The target is the FeoA domain-containing protein of Simiduia.

Target sequence: MTLDQLKIRQTARVVAINSNSQVLQSQCAQLGIAPGAPIEVMHKALGRGPMQAKVQGALYAIRPEDAANIEVALA

Starting nanobody, numbered sequentially along the chain: QVQLQESGGGLVQAGGSLKLSCTASGLTPSTTYLGWFRQIARKKREFVASIFIPSGTTNYLDSVKGRFIISRDDAKNTLYLQMNSLKPEDTAVYYCAASNILGPPGSEEDYNYWGQGTQVTVSS

Co-folded model of the target and the binder:
């Protein structure tokens, strides 16, 4: 499943970052966001606005289309 | 709290140069981008330049590429915009902005924190 499909406060772990999003893949690597990283959705905007995700204890904004490039597995 | 304050605006002749500064406080490790926007009248704020904090990778609006240079002094927590070869169409209020977004930010909706703005006026 992908991060945009995760329910609010449902905990998961990163499985992979889609290679078709090279910018996102590079950013995650530079921030230390790797497979196995704990991830949780904290807030979802109505409509198509950015969602809020906690990744390894740090809070990030991510657009749903970018979240769809992050594979996760339920923890 | 993230707080941003711009300075360095003013009046300059076409073809001239100006350097904007933005002091930032309260940045966190999740702050991923710093950037500059500009606004003419009541129009939507237009993206000008950004820097991805972990790598220093920069991105520019096509119309300013080669003329404007974004840079950062990590020790002073200060963001800069060196504006060269200024044109009358560069006249705007310039805003410093910060974001914690993942994925490349391209519009004002992608930025969480904003300064109060500094006026840049380019006369012909």
């Amino acid at each position: 499943m992908t991060l945009d499909q995760l329910k609010i406060r449902q905990t998961a772990r990163v499985v992979a970052i889609n290679s078709n999003s090279q910018v996102l893949q590079s950013q995650c690597a530079q921030l230390g966001i790797a497979p196995g990283a704990p991830i949780e959705v904290m807030h979802k905007a109505l409509g198509r606005g950015p969602m809020q995700a906690k990744v390894q204890g740090a809070l990030y904004a991510i657009r749903p289309e970018d979240a769809a490039n992050i594979e996760v597995a339920l923890a | 709290q993230v707080q941003l304050q711009e300075s360095g605006g003013g009046l300059v002749q076409a073809g001239g140069s100006l350097k904007l500064s933005c002091t930032a406080s309260g940045l966190t490790p999740s702050t991923t981008y710093l950037g500059w926007f500009r606004q003419i009248a009541r129009k939507k704020r237009e993206f000008v330049a950004s820097i991805f904090i972990p790598s220093g990778t920069t991105n520019y609006l096509d119309s300013v590429k080669g003329r404007f240079i974004i840079s950062r002094d990590d020790a002073k927590n200060t963001l800069y915009l060196q504006m060269n070869s200024l044109k009358p169409e560069d006249t705007a209020v310039y805003y410093c902005a910060a974001s914690n977004i993942l994925g490349p930010p391209g519009s004002e909706e992608d930025y969480n924190y904003w300064g109060q703005g500094t006026q840049v006026t380019v006369s012909s």

All structures and binding outcomes here come from computational prediction, and none has been measured experimentally.

The first mutant, p.Tyr33Gln, alters a CDR1 tyrosine that hydrogen-bonds to Gln27 in a target helix. The mutation is predicted to be neutral and is not retained. Gln33 only grazes Gln27, while neighbouring contacts are reshuffled and the binder's Asn100 gains a hydrogen bond to target Gln52. The tyrosine's hydrogen bond thus appears dispensable, or at least replaceable.

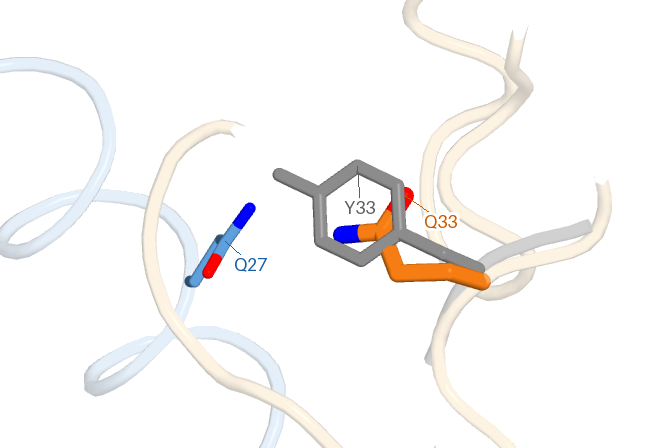
Mutation p.Tyr33Gln beside target Gln27, with the old side chain in gray, the new one in orange and target residues in blue. In every panel, a dashed line is a polar contact in that particular model; the discussion ignores those that don't recur across predictions.

Also in CDR1, p.Ser30Tyr replaces a serine that hydrogen-bonds to the backbone of target Leu59 and rests against Tyr60. The predicted effect is deleterious, so the parent stands. Tyr30 lies against target Ala58 and makes neither original contact, probably because its hydroxyl is carried too far out to meet the strand backbone.

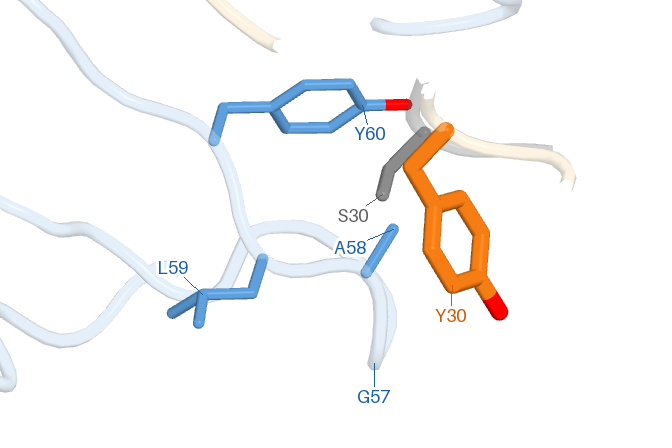
Mutation p.Ser30Tyr with target Gly57, Ala58, Leu59 and Tyr60.

Mutant p.Tyr33Gly removes the side chain that bonds to target Gln27. It is predicted to be strongly deleterious and is discarded. Gly33 has no stable contact with the target, and the binder's Thr32, Phe52 and Pro54 each lose packing. Since glutamine is tolerated here, the likelier cause is lost support for neighbouring residues, or added backbone flexibility, rather than the missing hydrogen bond.

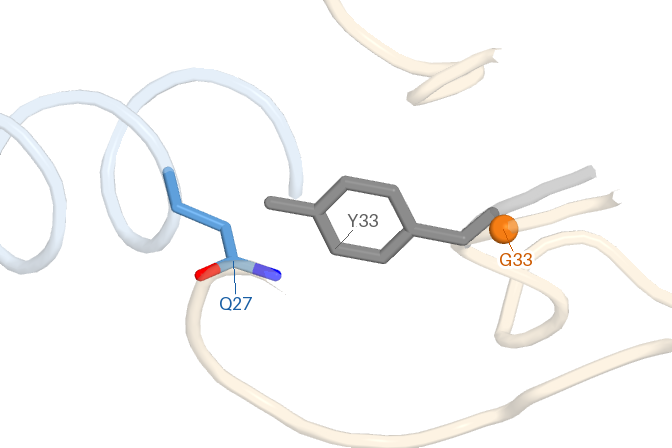
Mutation p.Tyr33Gly with target Gln27.

In CDR3, p.Ile101Phe/p.Leu102Ile changes adjacent residues. Ile101 packs against target Ala61 and Arg63, while Leu102 contacts Tyr60 and Ile62 and pairs backbone to backbone with Ala61. Together the mutations are predicted to be beneficial, and this mutant becomes the parent. The earlier contacts persist, with Phe101 now reaching target Pro50 and Ile102 reaching Ile33. Fuller coverage of nonpolar surface may explain the gain, although this comparison cannot apportion it between the mutations.

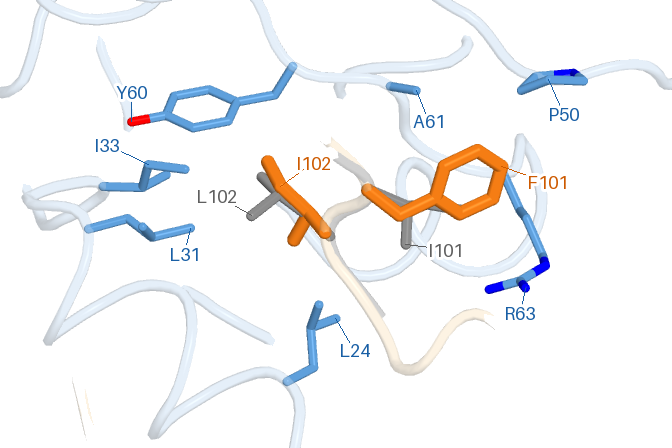
Mutations p.Ile101Phe/p.Leu102Ile with target Leu24, Leu31, Ile33, Pro50, Tyr60, Ala61 and Arg63.

The CDR2 mutation p.Phe52Leu shrinks a side chain lying across Gln27, Gln30 and Leu31 of the target helix. The prediction is neutral, and the phenylalanine stays. Leu52 touches only Gln27, but the binder's Pro54 picks up Gln30 and the Phe101 backbone bonds to Gln27. These gains may offset the losses, suggesting that an aromatic ring is optional here.

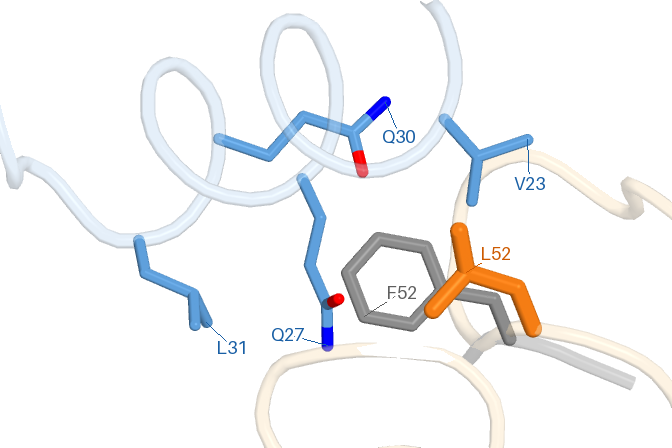
Mutation p.Phe52Leu with target Val23, Gln27, Gln30 and Leu31.

Mutant p.Phe101Ser/p.Ile102Phe replaces both the ring that covers target Pro50, Ala61 and Arg63 and the isoleucine that meets Ile33, Tyr60 and Ile62. The pair is predicted to be severely deleterious and is dropped. The mutant cannot be placed on the target with confidence, so its contacts offer no explanation and neither mutation can yet be singled out.

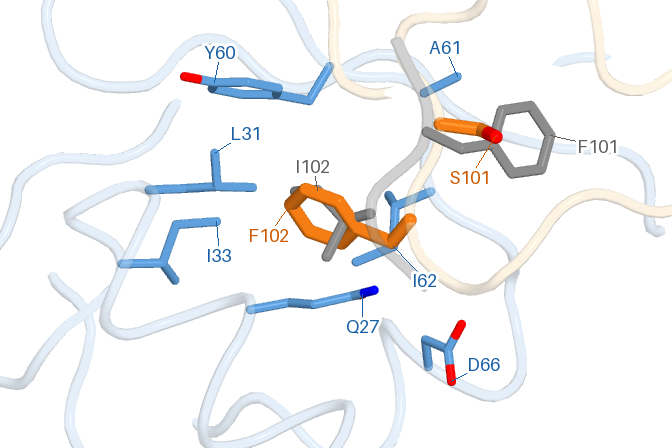
Mutations p.Phe101Ser/p.Ile102Phe with target Gln27, Leu31, Ile33, Tyr60, Ala61, Ile62 and Asp66.

On its own, p.Ile102Phe enlarges the residue that pairs with target Ala61 and packs against Ile33, Tyr60 and Ile62. This too is predicted to be strongly deleterious, leaving the parent in place. Phe102 keeps the backbone pairing and touches target Leu24, Leu31, Ile33, Ile62 and Ile70, but both it and the binder's Asn100 lose Tyr60, and Pro104 loses Val23. The ring may be too large to enter this hydrophobic pocket without displacing the loop.

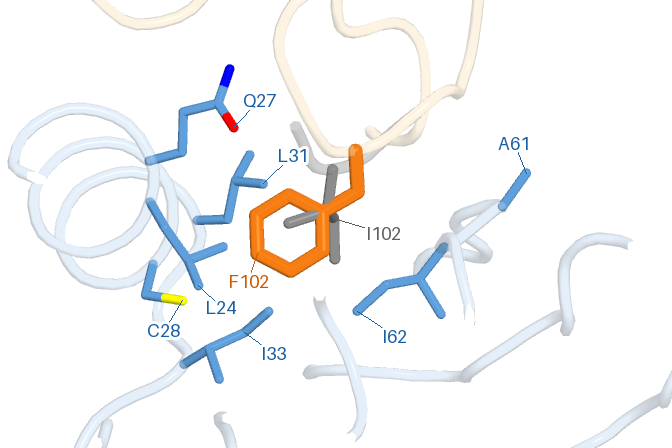
Mutation p.Ile102Phe with target Leu24, Gln27, Cys28, Leu31, Ile33, Ala61 and Ile62.

Mutation p.Phe101Ile restores the starting residue in place of the ring over target Pro50, Ala61 and Arg63, while keeping Ile102. The reversion is predicted to be deleterious and is not kept. Ile101 holds Ala61 and Arg63 but falls short of Pro50. This isolates a contribution from the phenylalanine, plausibly through its broader packing surface.

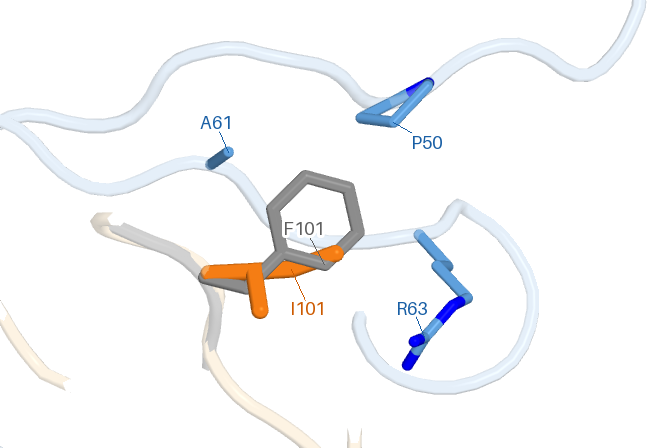
Mutation p.Phe101Ile with target Pro50, Ala61 and Arg63.

With p.Phe101Leu, a differently branched side chain faces the same target patch of Pro50, Ala61 and Arg63. Again the prediction is deleterious, and Phe101 remains. Leu101 trades Pro50 for target Ile62. Hydrophobicity alone seems insufficient, and a flat ring may fit better between the proline and the arginine side chain.

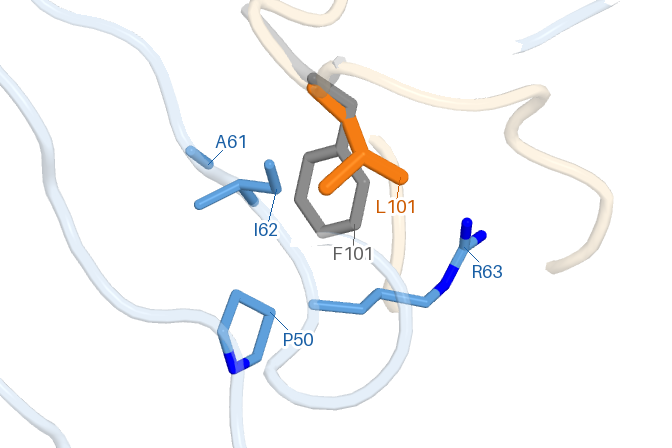
Mutation p.Phe101Leu with target Pro50, Ala61, Ile62 and Arg63.

Mutant p.Ser30Glu/p.Phe101Leu combines that substitution over target Pro50, Ala61 and Arg63 with replacement of the serine bonded to the Leu59 backbone. Predicted to be strongly deleterious, it is set aside. Glu30 lies along target Ala58, Leu59 and Tyr60 without the hydrogen bond. Leu101 does reach Pro50 here, so that contact is no guarantee of a favorable outcome. Because the leucine alone costs less, the glutamate probably adds to the penalty.

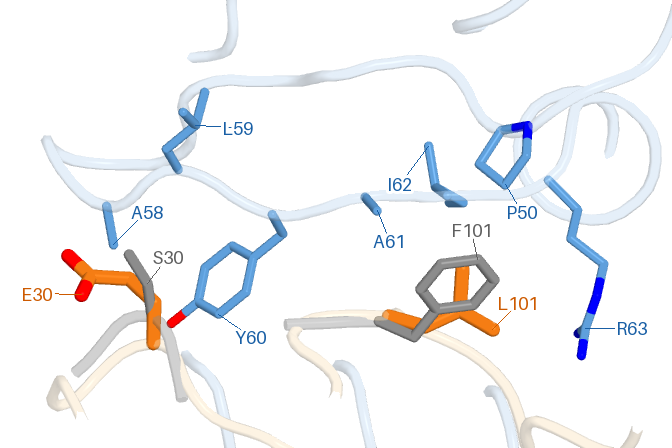
Mutations p.Ser30Glu/p.Phe101Leu with target Pro50, Ala58, Leu59, Tyr60, Ala61, Ile62 and Arg63.

Mutation p.Phe101Ser puts a small polar residue where the ring meets target Pro50, Ala61 and Arg63. A large deleterious effect is predicted, and the parent is unchanged. Ser101 retains only a marginal contact with Ala61. The order of phenylalanine, then isoleucine or leucine, then serine is consistent with a need for broad nonpolar coverage.

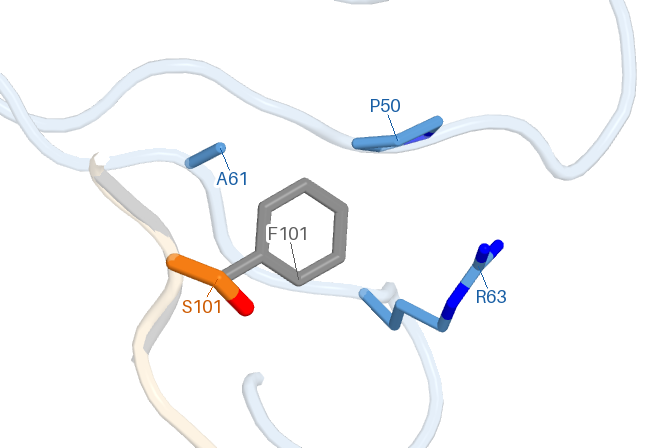
Mutation p.Phe101Ser with target Pro50, Ala61 and Arg63.

Later in CDR3, p.Asp110Glu lengthens by one methylene the residue that forms a salt bridge with target Arg63. The mutation is predicted to be strongly beneficial and is carried forward in a new parent. Glu110 preserves the bridge, and the binder's Ile102 gains a backbone hydrogen bond to Arg63 while losing contact with target Ile33. The extra reach may let the arginine engage both the carboxylate and the loop in a better geometry.

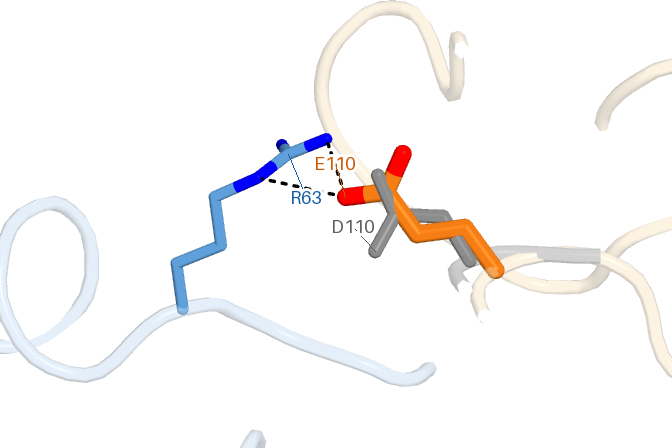
Mutation p.Asp110Glu with target Arg63.

Mutant p.Ser30Thr adds a methyl group to the serine that bonds to the target's Leu59 backbone. Although chemically conservative, it is predicted to be strongly deleterious and is rejected. Thr30 packs against target Ala58, Leu59 and Tyr60 without that bond, and CDR3 loses hydrogen bonds to target Gln52 and Arg63. Branching so close to the backbone may misalign the hydroxyl and shift the binder.

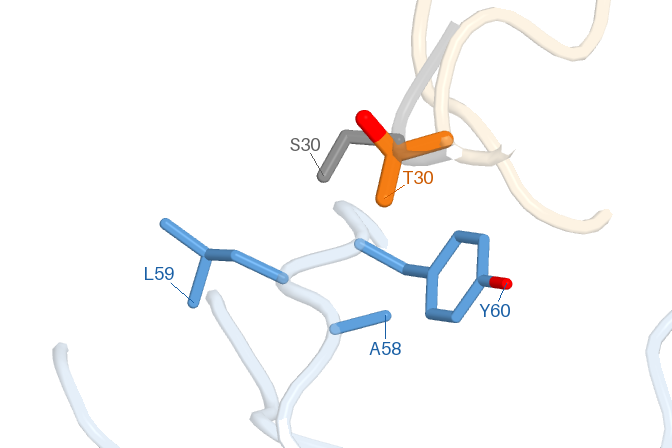
Mutation p.Ser30Thr with target Ala58, Leu59 and Tyr60.

Mutation p.Glu110Gln keeps the length of the side chain paired with target Arg63 but removes its charge. The predicted outcome is markedly deleterious, so the glutamate stays. Gln110 scarcely contacts Arg63, and the hydrogen bonds from binder Asn100 to target Gln52 and from Ile102 to Arg63 disappear. Length therefore appears useful only when it delivers a negative charge.

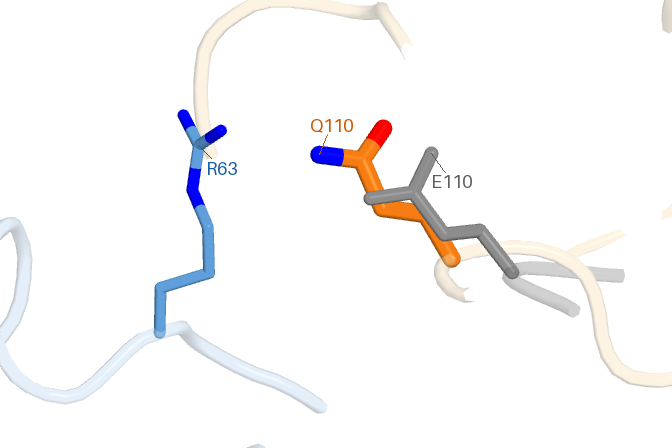
Mutation p.Glu110Gln with target Arg63.

In p.Tyr33Arg/p.Pro104Arg, arginines replace the tyrosine bonded to target Gln27 and a CDR3 proline that touches Val23 and bonds through its backbone to Arg63. The combination is predicted to be strongly deleterious and is not adopted. Arg33 still bonds to Gln27, whereas Arg104 has no lasting target contact, and binder residues 101 and 102 also lose contacts with Arg63. Loss of the proline's rigidity is a plausible cause, though neither mutation is examined alone.

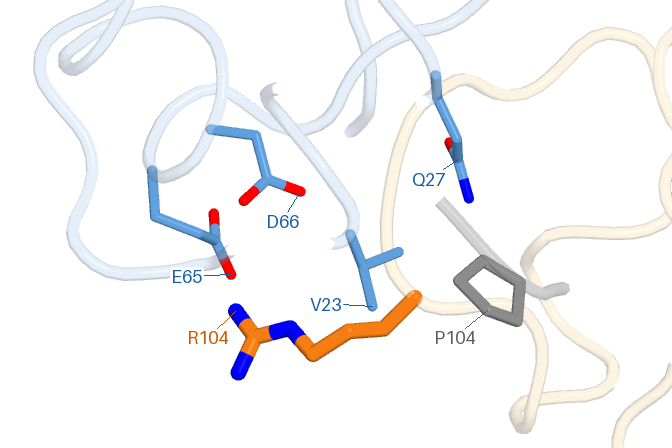
The p.Pro104Arg mutation of this mutant with target Val23, Gln27, Glu65 and Asp66.

Mutant p.Phe52Leu/p.Gly103Arg changes the ring lying on target Gln27, Gln30 and Leu31 and a CDR3 glycine whose backbone bonds to Gln27. Its predicted effect is strongly deleterious, and the parent is kept. Leu52 again touches only Gln27. Arg103 packs against target Val23 and Leu24 and forms a salt bridge with Asp66, but sits close to the like-charged Arg63, which loses its bond to Ile102. As p.Phe52Leu is neutral in an earlier parent, repulsion or crowding by the arginine is the likelier cause.

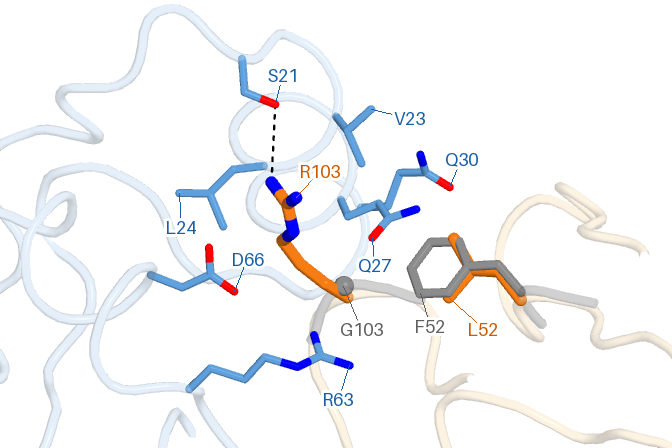
Mutations p.Phe52Leu/p.Gly103Arg with target Ser21, Val23, Leu24, Gln27, Gln30, Arg63 and Asp66.

Mutation p.Ser30His substitutes an imidazole for the hydroxyl that bonds to the target's Leu59 backbone. It is predicted to be deleterious and goes no further. His30 preserves a hydrogen bond to that backbone and packs against Ala58 and Leu59, so the contacts do not explain the loss. Every replacement tried here is larger than serine, which suggests that compactness matters as well as bonding.

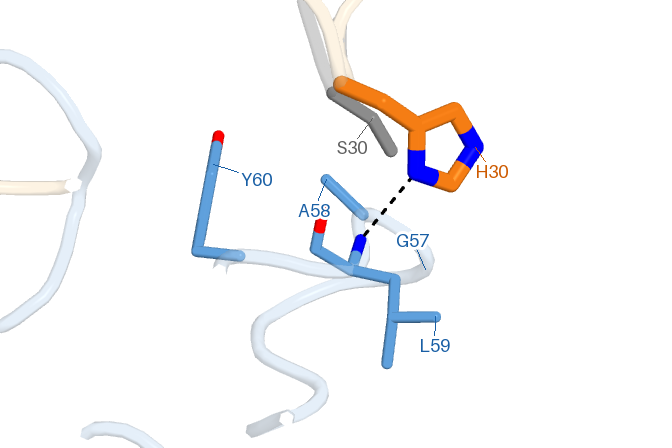
Mutation p.Ser30His with target Gly57, Ala58, Leu59 and Tyr60.

Mutant p.Gly103Thr adds a small polar side chain to the glycine whose backbone bonds to target Gln27. It is predicted to be beneficial and replaces the parent. Thr103 packs against target Leu24 and hydrogen-bonds to Arg63 and Asp66, while the backbone bond of Ile102 switches from Arg63 to Gln27. An uncharged hydroxyl can both donate and accept hydrogen bonds, which probably suits these oppositely charged neighbours better than arginine does.

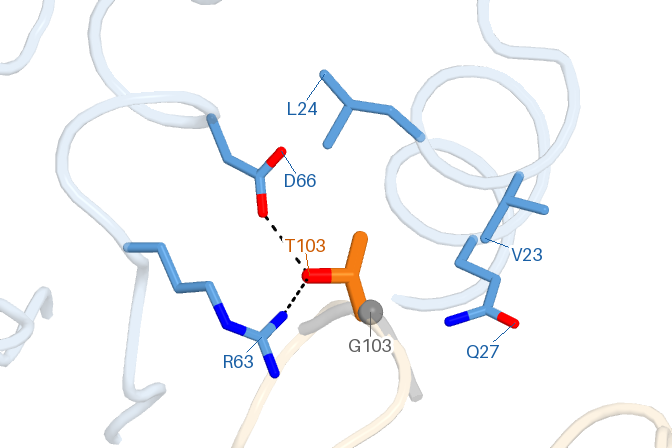
Mutation p.Gly103Thr with target Val23, Leu24, Gln27, Arg63 and Asp66.

The best design overall carries p.Ile101Phe/p.Leu102Ile/p.Gly103Thr/p.Asp110Glu, all in CDR3. Its interface is modelled with confidence, and it is predicted to bind far better than the starting nanobody.

Final sequence: QVQLQESGGGLVQAGGSLKLSCTASGLTPSTTYLGWFRQIARKKREFVASIFIPSGTTNYLDSVKGRFIISRDDAKNTLYLQMNSLKPEDTAVYYCAASNFITPPGSEEEYNYWGQGTQVTVSS

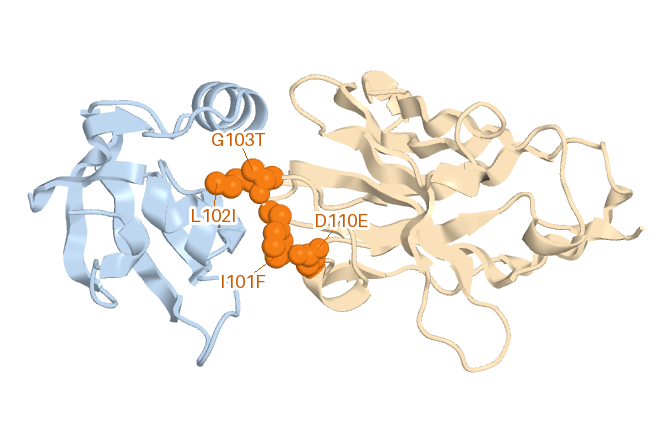
The final complex, with the target in pale blue, the binder in pale orange and side chains that differ from the start as orange spheres.

The predictions favor a binder whose CDR3 pairs with the target strand at Ala61, through the backbones of Asn100 and Ile102, and organizes itself around target Arg63. Binder position 101 is best filled by an aromatic ring spanning Pro50, Ala61 and Arg63, and position 102 by a branched aliphatic residue against Leu31, Tyr60 and Ile62. Position 103 suits a small, uncharged hydrogen-bonding residue between Arg63 and Asp66, and position 110 a carboxylate with the reach of glutamate. Proline is probably worth keeping at 104.

Outside CDR3, the predictions favor serine at binder position 30, against the target's Leu59 backbone. Positions 33 and 52, facing the target helix, are more permissive and accept glutamine and leucine, respectively. They disfavor larger residues at 30, glycine at 33, smaller side chains at 101, phenylalanine at 102 and loss of the charge at 110, and, on the weaker evidence of double mutants, arginine at 103 or 104.